The target was a DUF4440 domain-containing protein from Bacteroidota, and the sequence used may represent a single domain of it. Its binding site combined a largely hydrophobic surface, formed by strands and a neighbouring helix, with a border of polar and acidic residues.

Target sequence: MSSIILNEQKILDIENQLREAMQKSDVGILDQLLHDDLLFVLSDGEVITKEMDLETHRSGNLVLEEITSSIDSVKQIGENVVVTLSSKIKGKMLEQNFEGNFRYLRVWKMFDGQLKVIAGSCVAI

Starting design, a 94-residue minibinder: SEVLSEEVLSEKIKEIKAFASIFFNFLLASNYQNGKDLDSVSDEQIDAIVEAARKKFEKEGVNLSEEEYREIVKKAYEKTRDKMKKIIEIRENR

This is the structural model for those sequences.
């Protein structure tokens, strides 16, 4: 039987690509890595769409200048890979400095050879 | 200007709340990490979030007044703040 960790390095690589795209506000790469129908749940229960997330980067309203991440778990479940991670994020929000610690869950799925985030959640810690 | 149906407008108002909550999620997490009061969000910070929401949603045909946008954004702040206070209280009482 194959180890559930067969694709762990690929997930680590794609998570790094996502992190870099967020730090650079690279909307083109973010558009590739986020599924169009993505739903993301914030700690207050609000549901965020891909377009809302892209708008924060495109507008410059949210600039994630430093993201330090540690992967907590990676689990392949059928066609999906579920990742949990912890991130320290520093940046500017509406021209004001912020710094926060967050726990994320992201679900990745393969579409035509490309991994995309299809769901996730975030909790401030 | 296009008139949105009541159902579409109601969904757009929910979207405005969600969009505003992105900013409050970061802002309040930062206040918490820095030992600042979660009640210490300034009118200027609220105004900035209102403007960000207005710029996005006016393009989508949501022609609410600035005061109506502000009311929605303030409710998003209060919801996020109250939720976060509750989570923190639960963590500290365990």
């Amino acid at each position: 039987m194959s180890s559930i960790i067969l694709n762990e390095q690929k997930i680590l690589d794609i998570e790094n690509q996502l992190r870099e795209a967020m730090q650079k506000s690279d909307v083109g790469i973010l558009d590739q890595l986020l599924h169009d129908d993505l739903l993301f749940v914030l700690s207050d229960g609000e549901v965020i769409t891909k377009e809302m997330d892209l708008e924060t980067h495109r507008s410059g309203n949210l600039v994630l200048e430093e993201i330090t991440s540690s992967i907590d778990s990676v689990k392949q479940i059928g066609e999906n890979v579920v990742v949990t991670l912890s991130s320290k994020i520093k940046g500017k929000m509406l021209e004001q400095n912020f710094e926060g610690n967050f726990r994320y869950l992201r679900v990745w799925k393969m579409f035509d050879g490309q991994l995309k985030v299809i769901a996730g959640s975030c909790v401030a810690i | 200007s296009e008139v949105l149906s009541e159902e579409v407008l109601s969904e757009k108002i929910k979207e405005i709340k969600a969009f505003a909550s992105i900013f409050f999620n970061f802002l309040l997490a930062s206040n918490y990490q820095n030992g600042k009061d979660l009640d210490s969000v300034s009118d200027e910070q609220i105004d900035a979030i209102v403007e960000a929401a207005r710029k996005k949603f006016e393009k989508e045909g949501v022609n609410l007044s600035e005061e109506e946008y502000r009311e929605i954004v303030k409710k998003a702040y209060e919801k996020t703040r109250d939720k976060m206070k509750k989570i923190i209280e639960i963590r500290e009482n365990r």

All structures and binding effects were computed with a model, not measured.

The binder's first helix supplied most of the starting interface, lying along the target from Met52 and Thr56 to Phe98 and Phe102. Its second helix met target Leu94 and Glu51, and its third reached target Asp44, Glu46 and Ala124. Every substitution below was made in the binder.

## Round 1: positions 30, 83 and 84

Ser30 to Lys, Lys83 to Tyr and Met84 to Tyr left predicted binding about the same and were not kept. Lys30 traded serine's contact with target Phe98 for a salt bridge to Glu99, with a backbone hydrogen bond to that residue too. On the third helix, both tyrosines hydrogen-bonded to target Ser43. Losses at target Leu94 and the Ala124 backbone may have offset these gains.

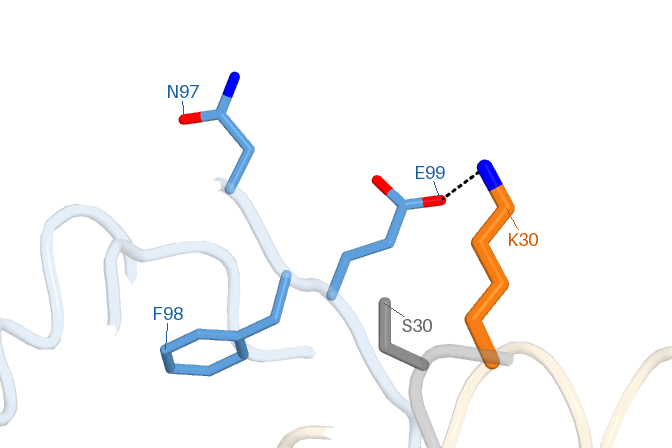
Ser30 to Lys, with the old side chain in gray, the new one in orange, and target Asn97, Phe98 and Glu99 in blue. Throughout, dashed lines are the polar contacts of just the one model drawn; only those that persist from model to model count as bonds in the text.

## Round 2: positions 30, 49 and 56

With Ser30 to Val, Ile49 to Leu and Lys56 to Asn, the modelled interface deteriorated sharply, and the set was dropped. Val30, lacking a hydroxyl, made no hydrogen bond to the backbone of target Glu99. On the second helix, neutral Asn56 gave up the salt bridge to target Glu51, while Leu49 still met Leu94. Either polar loss could have contributed.

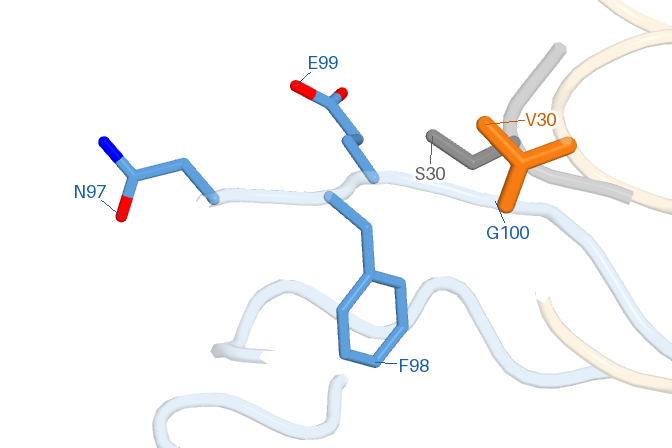
Ser30 to Val beside target Phe98, Glu99 and Gly100.

## Round 3: position 30

Ser30 to Thr alone was predicted to impair binding, so serine stayed. Threonine preserved both the contact with target Phe98 and the hydrogen bond to Glu99, although binder Ile22 lost touch with target Met52. The local contacts did not explain the decline; possibly a beta-branched side chain suited this helical position poorly.

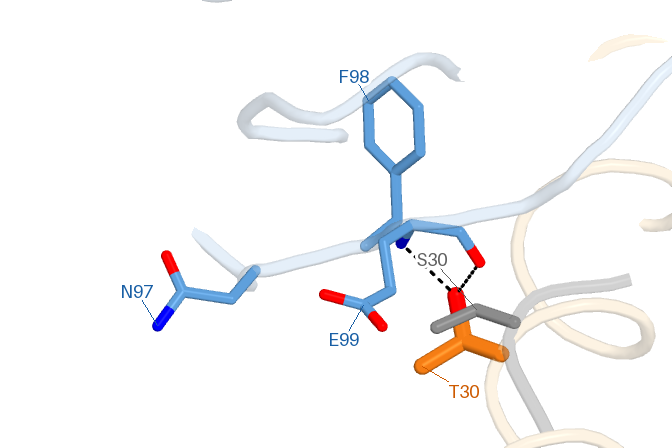
Ser30 to Thr near target Asn97, Phe98 and Glu99.

## Round 4: positions 18, 19 and 83

Ala18 to Leu, Phe19 to Tyr and Lys83 to Arg made no clear difference to predicted binding and were set aside. The larger Leu18 added target Glu46 and Ile48, Tyr19 exchanged target Met52 for a hydrogen bond to Asn61, and Arg83 formed salt bridges with target Asp44 and Glu46. Losses elsewhere, including binder Phe23's contact with target Thr56, may have cancelled any benefit.

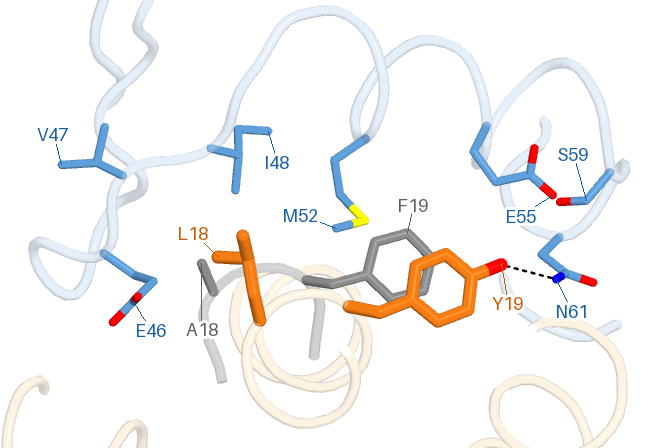
Ala18 to Leu and Phe19 to Tyr with target Glu46, Ile48, Met52, Glu55 and Asn61.

## Round 5: position 19

After Phe19 to Met, predicted binding was essentially unchanged, and methionine was not adopted. The ring had rested against Met52 and Glu55 on the target helix, whereas methionine only grazed Asn61. Those ring contacts seemed dispensable, or were balanced by gains such as a hydrogen bond from binder Ser21 to target Asp44.

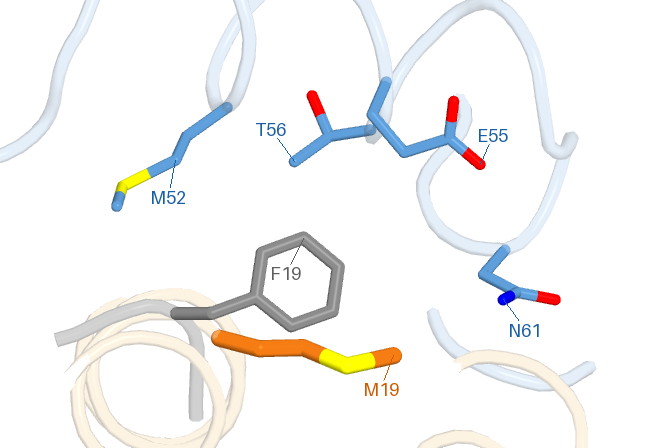
Phe19 to Met facing target Met52, Glu55, Thr56 and Asn61.

## Round 6: position 22

Ile22 to Trp weakened the modelled interaction and was rejected. Tryptophan retained target Ile48 and Thr56 and reached Asp53 and Leu62, but lost Met52. Binder Glu15, Ala18 and Phe19 also parted from that methionine, suggesting that the bulky indole disturbed the seating of the first helix.

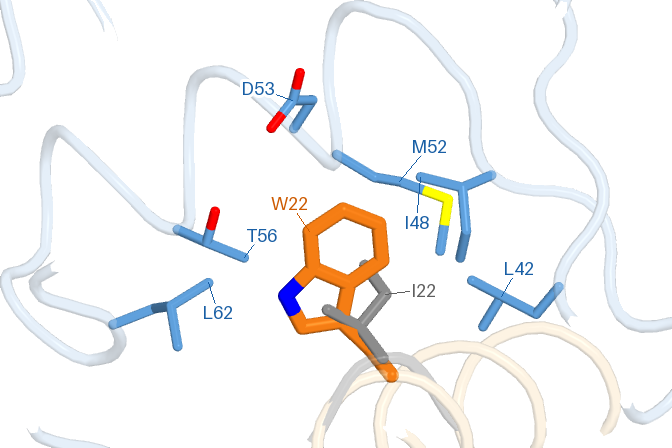
Ile22 to Trp among target Ile48, Met52, Asp53, Thr56 and Leu62.

## Round 7: positions 14, 19 and 23

Together, Lys14 to Gln, Phe19 to Tyr and Phe23 to His were predicted to diminish binding, and none was kept. Position 14 remained peripheral, while Tyr19 hydrogen-bonded to target Asn61 but left Met52 and Glu55. His23 held target Met93 and Leu94 but lost Thr56 and Asn61. A smaller, polar ring may have suited this mostly hydrophobic spot less well, though its effect was not isolated.

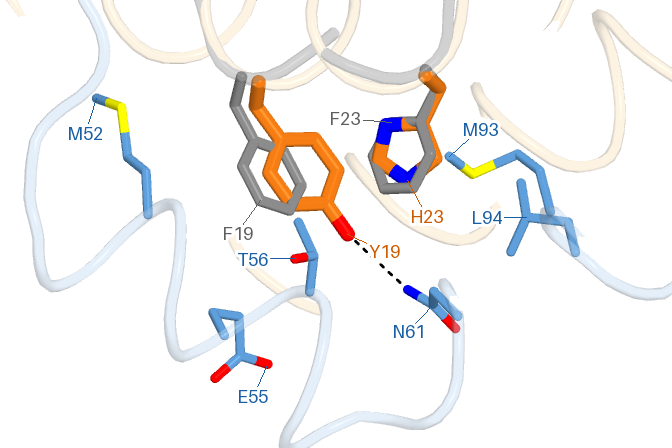
Phe23 to His and Phe19 to Tyr with target Met52, Thr56, Asn61, Met93 and Leu94.

## Round 8: positions 23, 33 and 86

Phe23 to Ile, Gln33 to Asn and Lys86 to Glu left the modelled interaction about as strong as before and were not carried forward. Ile23 retained only target Met93. Asn33 preserved the hydrogen bond to target Asn101 and added one to the Glu99 backbone, perhaps compensating. Position 86 had no stable target contact with either charge.

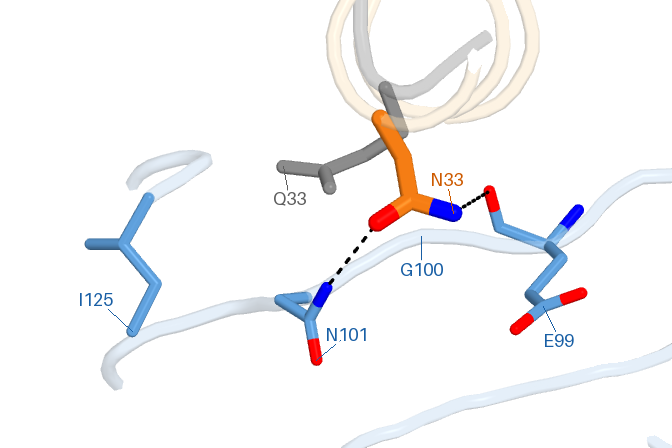
Gln33 to Asn beside target Glu99, Gly100 and Asn101.

## Round 9: positions 23, 26 and 32

With Phe23 to Met, Phe26 to Leu and Tyr32 to His, predicted binding was reduced, so the set was discarded. Met23 lost target Thr56 and Asn61, and Leu26 exchanged target Leu64 for Met93. Position 32 only brushed target Ile125 before and after. Removing both central phenyl rings probably left the hydrophobic surface less well filled.

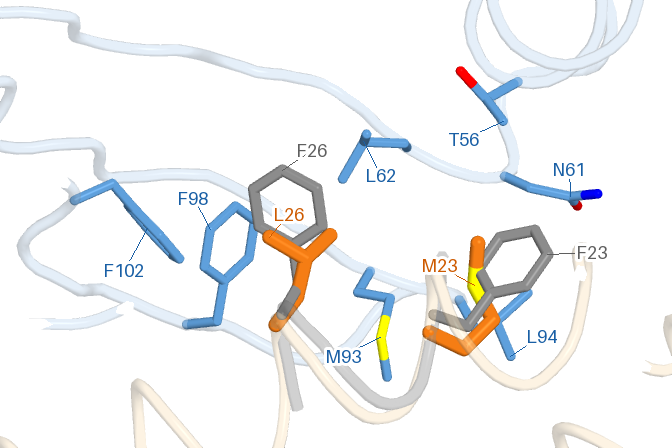
Phe26 to Leu and Phe23 to Met against target Leu62, Met93, Leu94, Phe98 and Phe102.

## Round 10: positions 15, 19 and 23

Glu15 to Lys, Phe19 to Val and Phe23 to Tyr had little net effect on predicted binding and were not retained. Lys15 still lay against target Met52, but the short Val19 made no lasting contact. Tyr23 lost target Thr56 and Leu94, kept Met93 and gained a hydrogen bond to Asn61, which may have helped balance the losses.

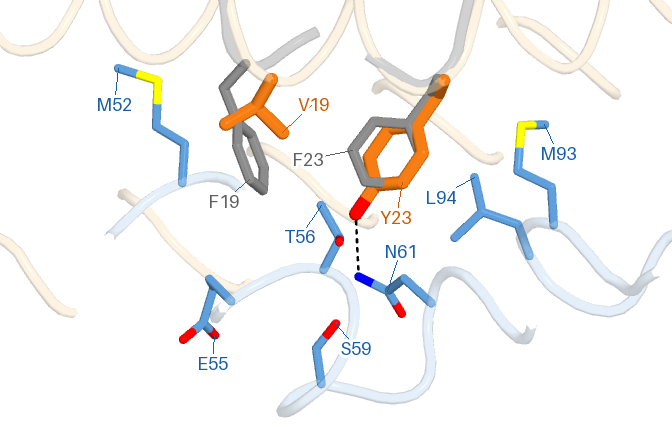
Phe23 to Tyr and Phe19 to Val near target Met52, Glu55, Asn61 and Met93.

## Round 11: positions 26, 49 and 91

Phe26 to Tyr, Ile49 to Leu and Arg91 to Ile were predicted to impair binding and were dropped. Tyr26 kept phenylalanine's partners and added target Met93, while Leu49 stayed on target Leu94. Ile91 lost arginine's hydrogen bond to the backbone of target Ala124. That loss, or the cost of placing a hydroxyl among nonpolar side chains, could have accounted for the decline.

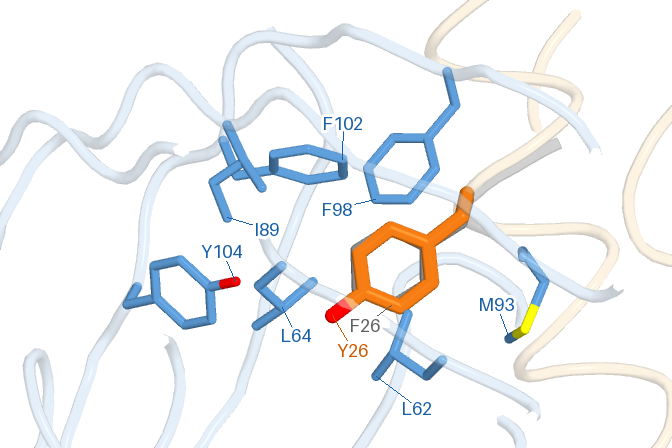
Phe26 to Tyr among target Leu62, Leu64, Met93, Phe98 and Phe102.

## Round 12: positions 15, 22 and 23

Following Glu15 to Leu, Ile22 to Leu and Phe23 to Trp, predicted binding was about the same, and the best design so far stood. Leu15 maintained contact with target Met52, while Leu22 lost it but kept Ile48 and Thr56. Trp23 preserved all of phenylalanine's contacts and added target Leu62, suggesting that position 23 had room for a larger ring.

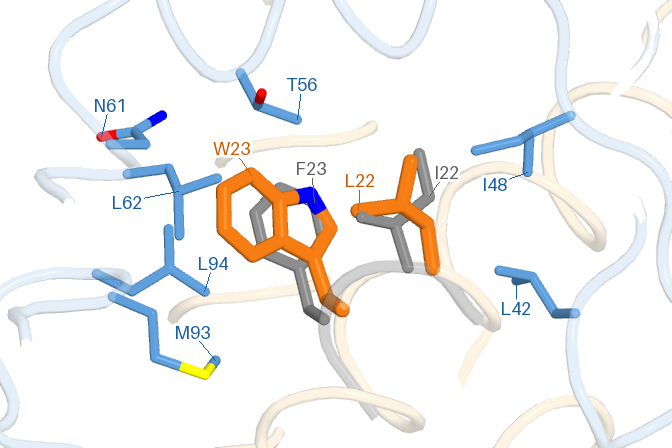
Phe23 to Trp and Ile22 to Leu with target Ile48, Thr56, Leu62, Met93 and Leu94.

## Round 13: positions 23, 49 and 60

Phe23 to Ile, Ile49 to Val and Glu60 to Ile made the modelled interaction much weaker and were rejected. Ile23 lost target Thr56 and Asn61, Val49 kept target Leu94, and Ile60 removed a potentially repulsive charge near target Glu51. Binder Glu15 and Phe19 also separated from target Met52. Since Ile23 had been tolerated in round 8, the contacts offered no single explanation.

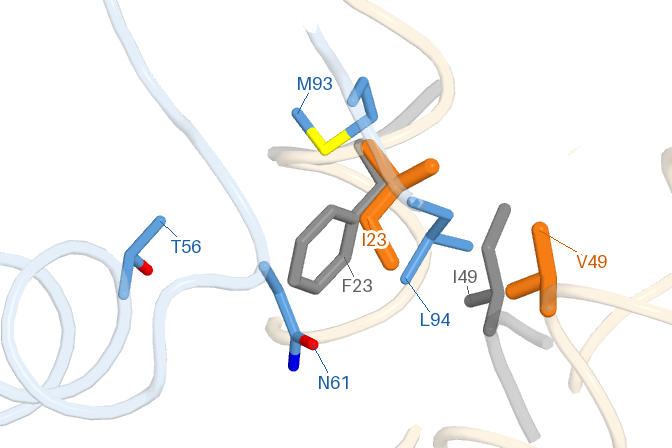
Phe23 to Ile and Ile49 to Val near target Thr56, Asn61, Met93 and Leu94.

## Round 14: position 19

On its own, Phe19 to Tyr was predicted to improve binding, and this variant became the best design so far. Tyrosine kept target Met52 and Glu55 and added Thr56, with no contacts changing elsewhere. A ring with a polar tip plausibly suited this partly polar helix face. In rounds 4 and 7, alongside other substitutions, it had instead bonded to target Asn61 and left Met52, so its benefit appeared to depend on context.

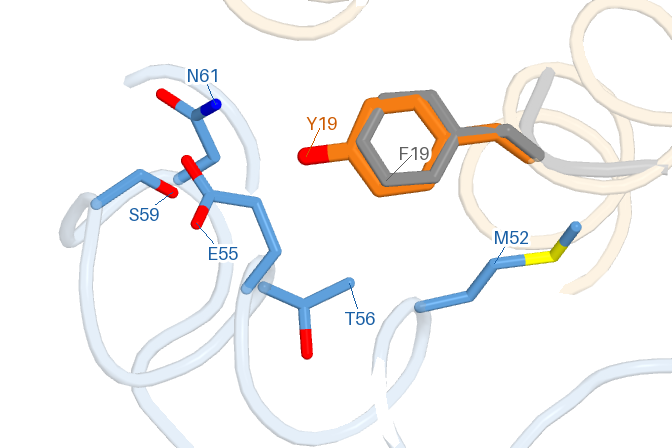
Phe19 to Tyr facing target Met52, Glu55, Thr56 and Asn61.

## Round 15: positions 22, 23 and 48

When Ile22 to Leu, Phe23 to Leu and Ala48 to Ile were added to the Tyr19 design, the modelled interface deteriorated greatly, and they were discarded. Leu22 traded target Ile48 and Met52 for Leu42, and Leu23 lost target Thr56 and Asn61. The binder's enlarged residue 48 still met target Leu94. Binder Tyr19 left its helix contacts for target Asn61, suggesting that the combination unsettled neighbouring packing.

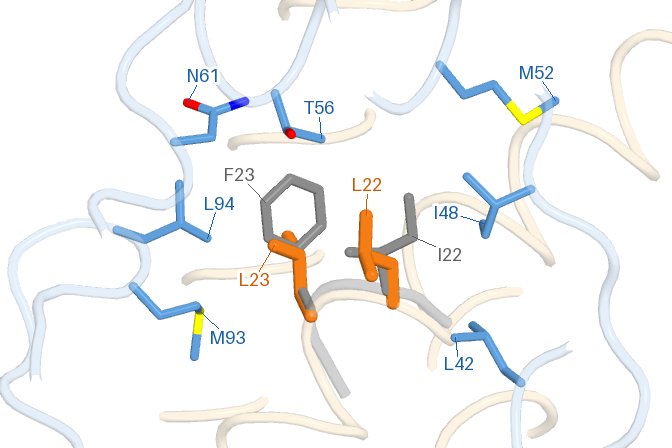
Phe23 to Leu and Ile22 to Leu among target Leu42, Ile48, Met52, Thr56 and Met93.

## Round 16: positions 22, 26 and 59

Ile22 to Val, Phe26 to Val and Lys59 to Glu reduced predicted binding and were not kept. Val22 reached only target Ile48, Val26 lost target Leu64 and Phe102 while gaining Met93, and Glu59 gave up a marginal contact with target Glu55. The valines were probably too short to fill the space their predecessors had occupied.

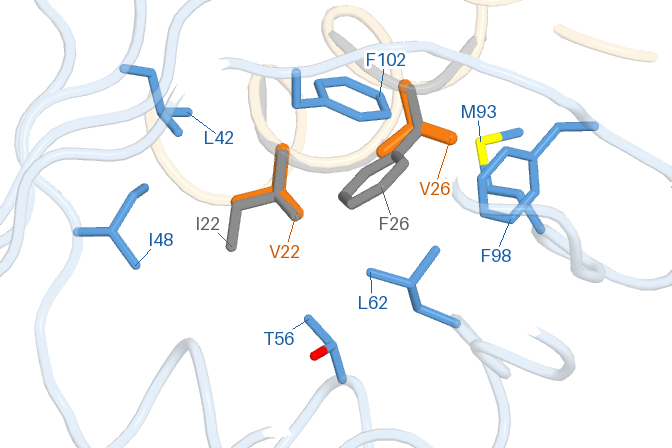
Phe26 to Val and Ile22 to Val with target Ile48, Thr56, Leu62, Phe98 and Phe102.

## Round 17: position 22

Ile22 to Phe was predicted to diminish binding severely, so isoleucine remained. The ring gained target Leu42 and Leu62 but lost Met52. Binder Tyr19 also lost target Thr56, and binder Lys56 lost target Met52. As with tryptophan, an aromatic residue here seemed to reach further at the expense of the surrounding fit.

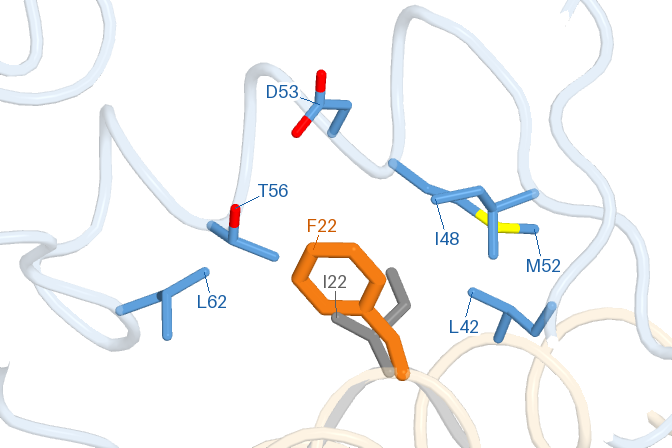
Ile22 to Phe among target Leu42, Ile48, Met52, Thr56 and Leu62.

## Round 18: positions 49, 80 and 83

Ile49 to Val, Thr80 to Tyr and Lys83 to Ala were predicted to boost binding, and all were kept. Val49 still met target Leu94. Tyr80 replaced threonine's hydrogen bond to target Asp44 with packing across Ser43 and Asp44, while Ala83 stayed against Asp44. Binder Tyr32 and Lys79 gained target Ile125 and Asp44 respectively, and binder Asn25 lost its hydrogen bond to target Ser43. Broader coverage of this loop may have helped, but no substitution could be credited individually.

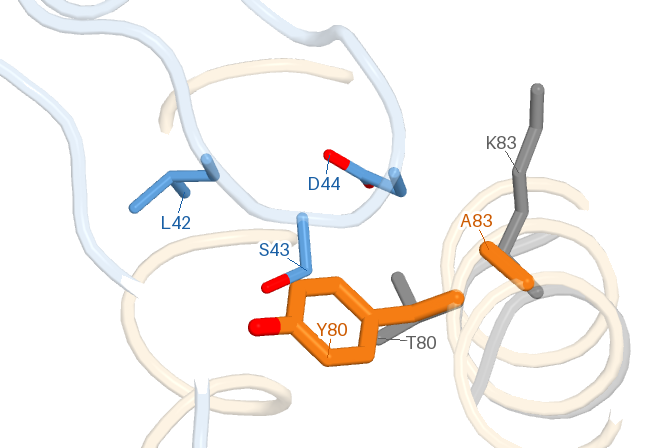
Thr80 to Tyr and Lys83 to Ala beside target Leu42, Ser43 and Asp44.

## The resulting design and the target's preferences

The best design overall came from round 18 and carried Phe19 to Tyr, Ile49 to Val, Thr80 to Tyr and Lys83 to Ala. Its predicted binding was greatly improved over the start, and its interface was modelled with confidence.

Final sequence: SEVLSEEVLSEKIKEIKAYASIFFNFLLASNYQNGKDLDSVSDEQIDAVVEAARKKFEKEGVNLSEEEYREIVKKAYEKYRDAMKKIIEIRENR

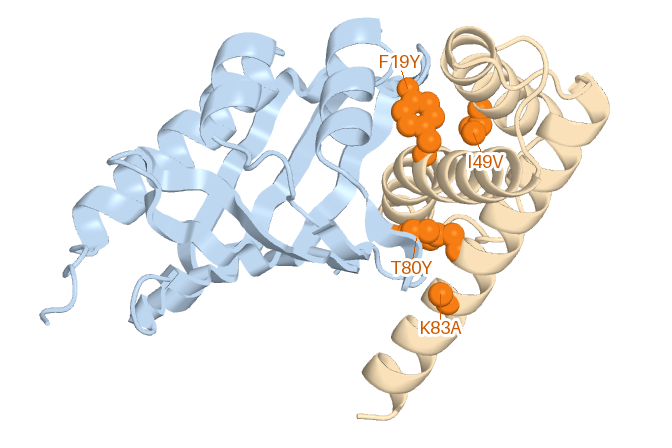
The whole final complex, with the target in pale blue, the binder in pale orange and side chains that differ from the start as orange spheres.

The predictions favored a first helix that carried the interface through binder positions 19, 22, 23 and 26. Position 19 did best with tyrosine lying along target Met52, Glu55 and Thr56. Position 22 preferred a medium aliphatic side chain, with isoleucine spanning target Ile48, Met52 and Thr56. Position 23, beside target Met93 and Leu94, suited phenylalanine and accepted tyrosine or tryptophan in combinations, whereas most sets with smaller residues fared worse. Phe26 fitted against target Leu62, Leu64, Phe98 and Phe102, and every set replacing it reduced predicted binding, though none tested it alone.

Around that core, the predictions favored a small serine at binder position 30 beside the backbone of target Glu99, and Tyr80 with Ala83 over target Asp44, accompanied by Val49 at target Leu94. The polar links from binder Lys56 and Arg91 appeared worth preserving, on evidence from combined substitutions only. The clearest things to avoid were aromatic bulk at position 22 and beta-branching at position 30.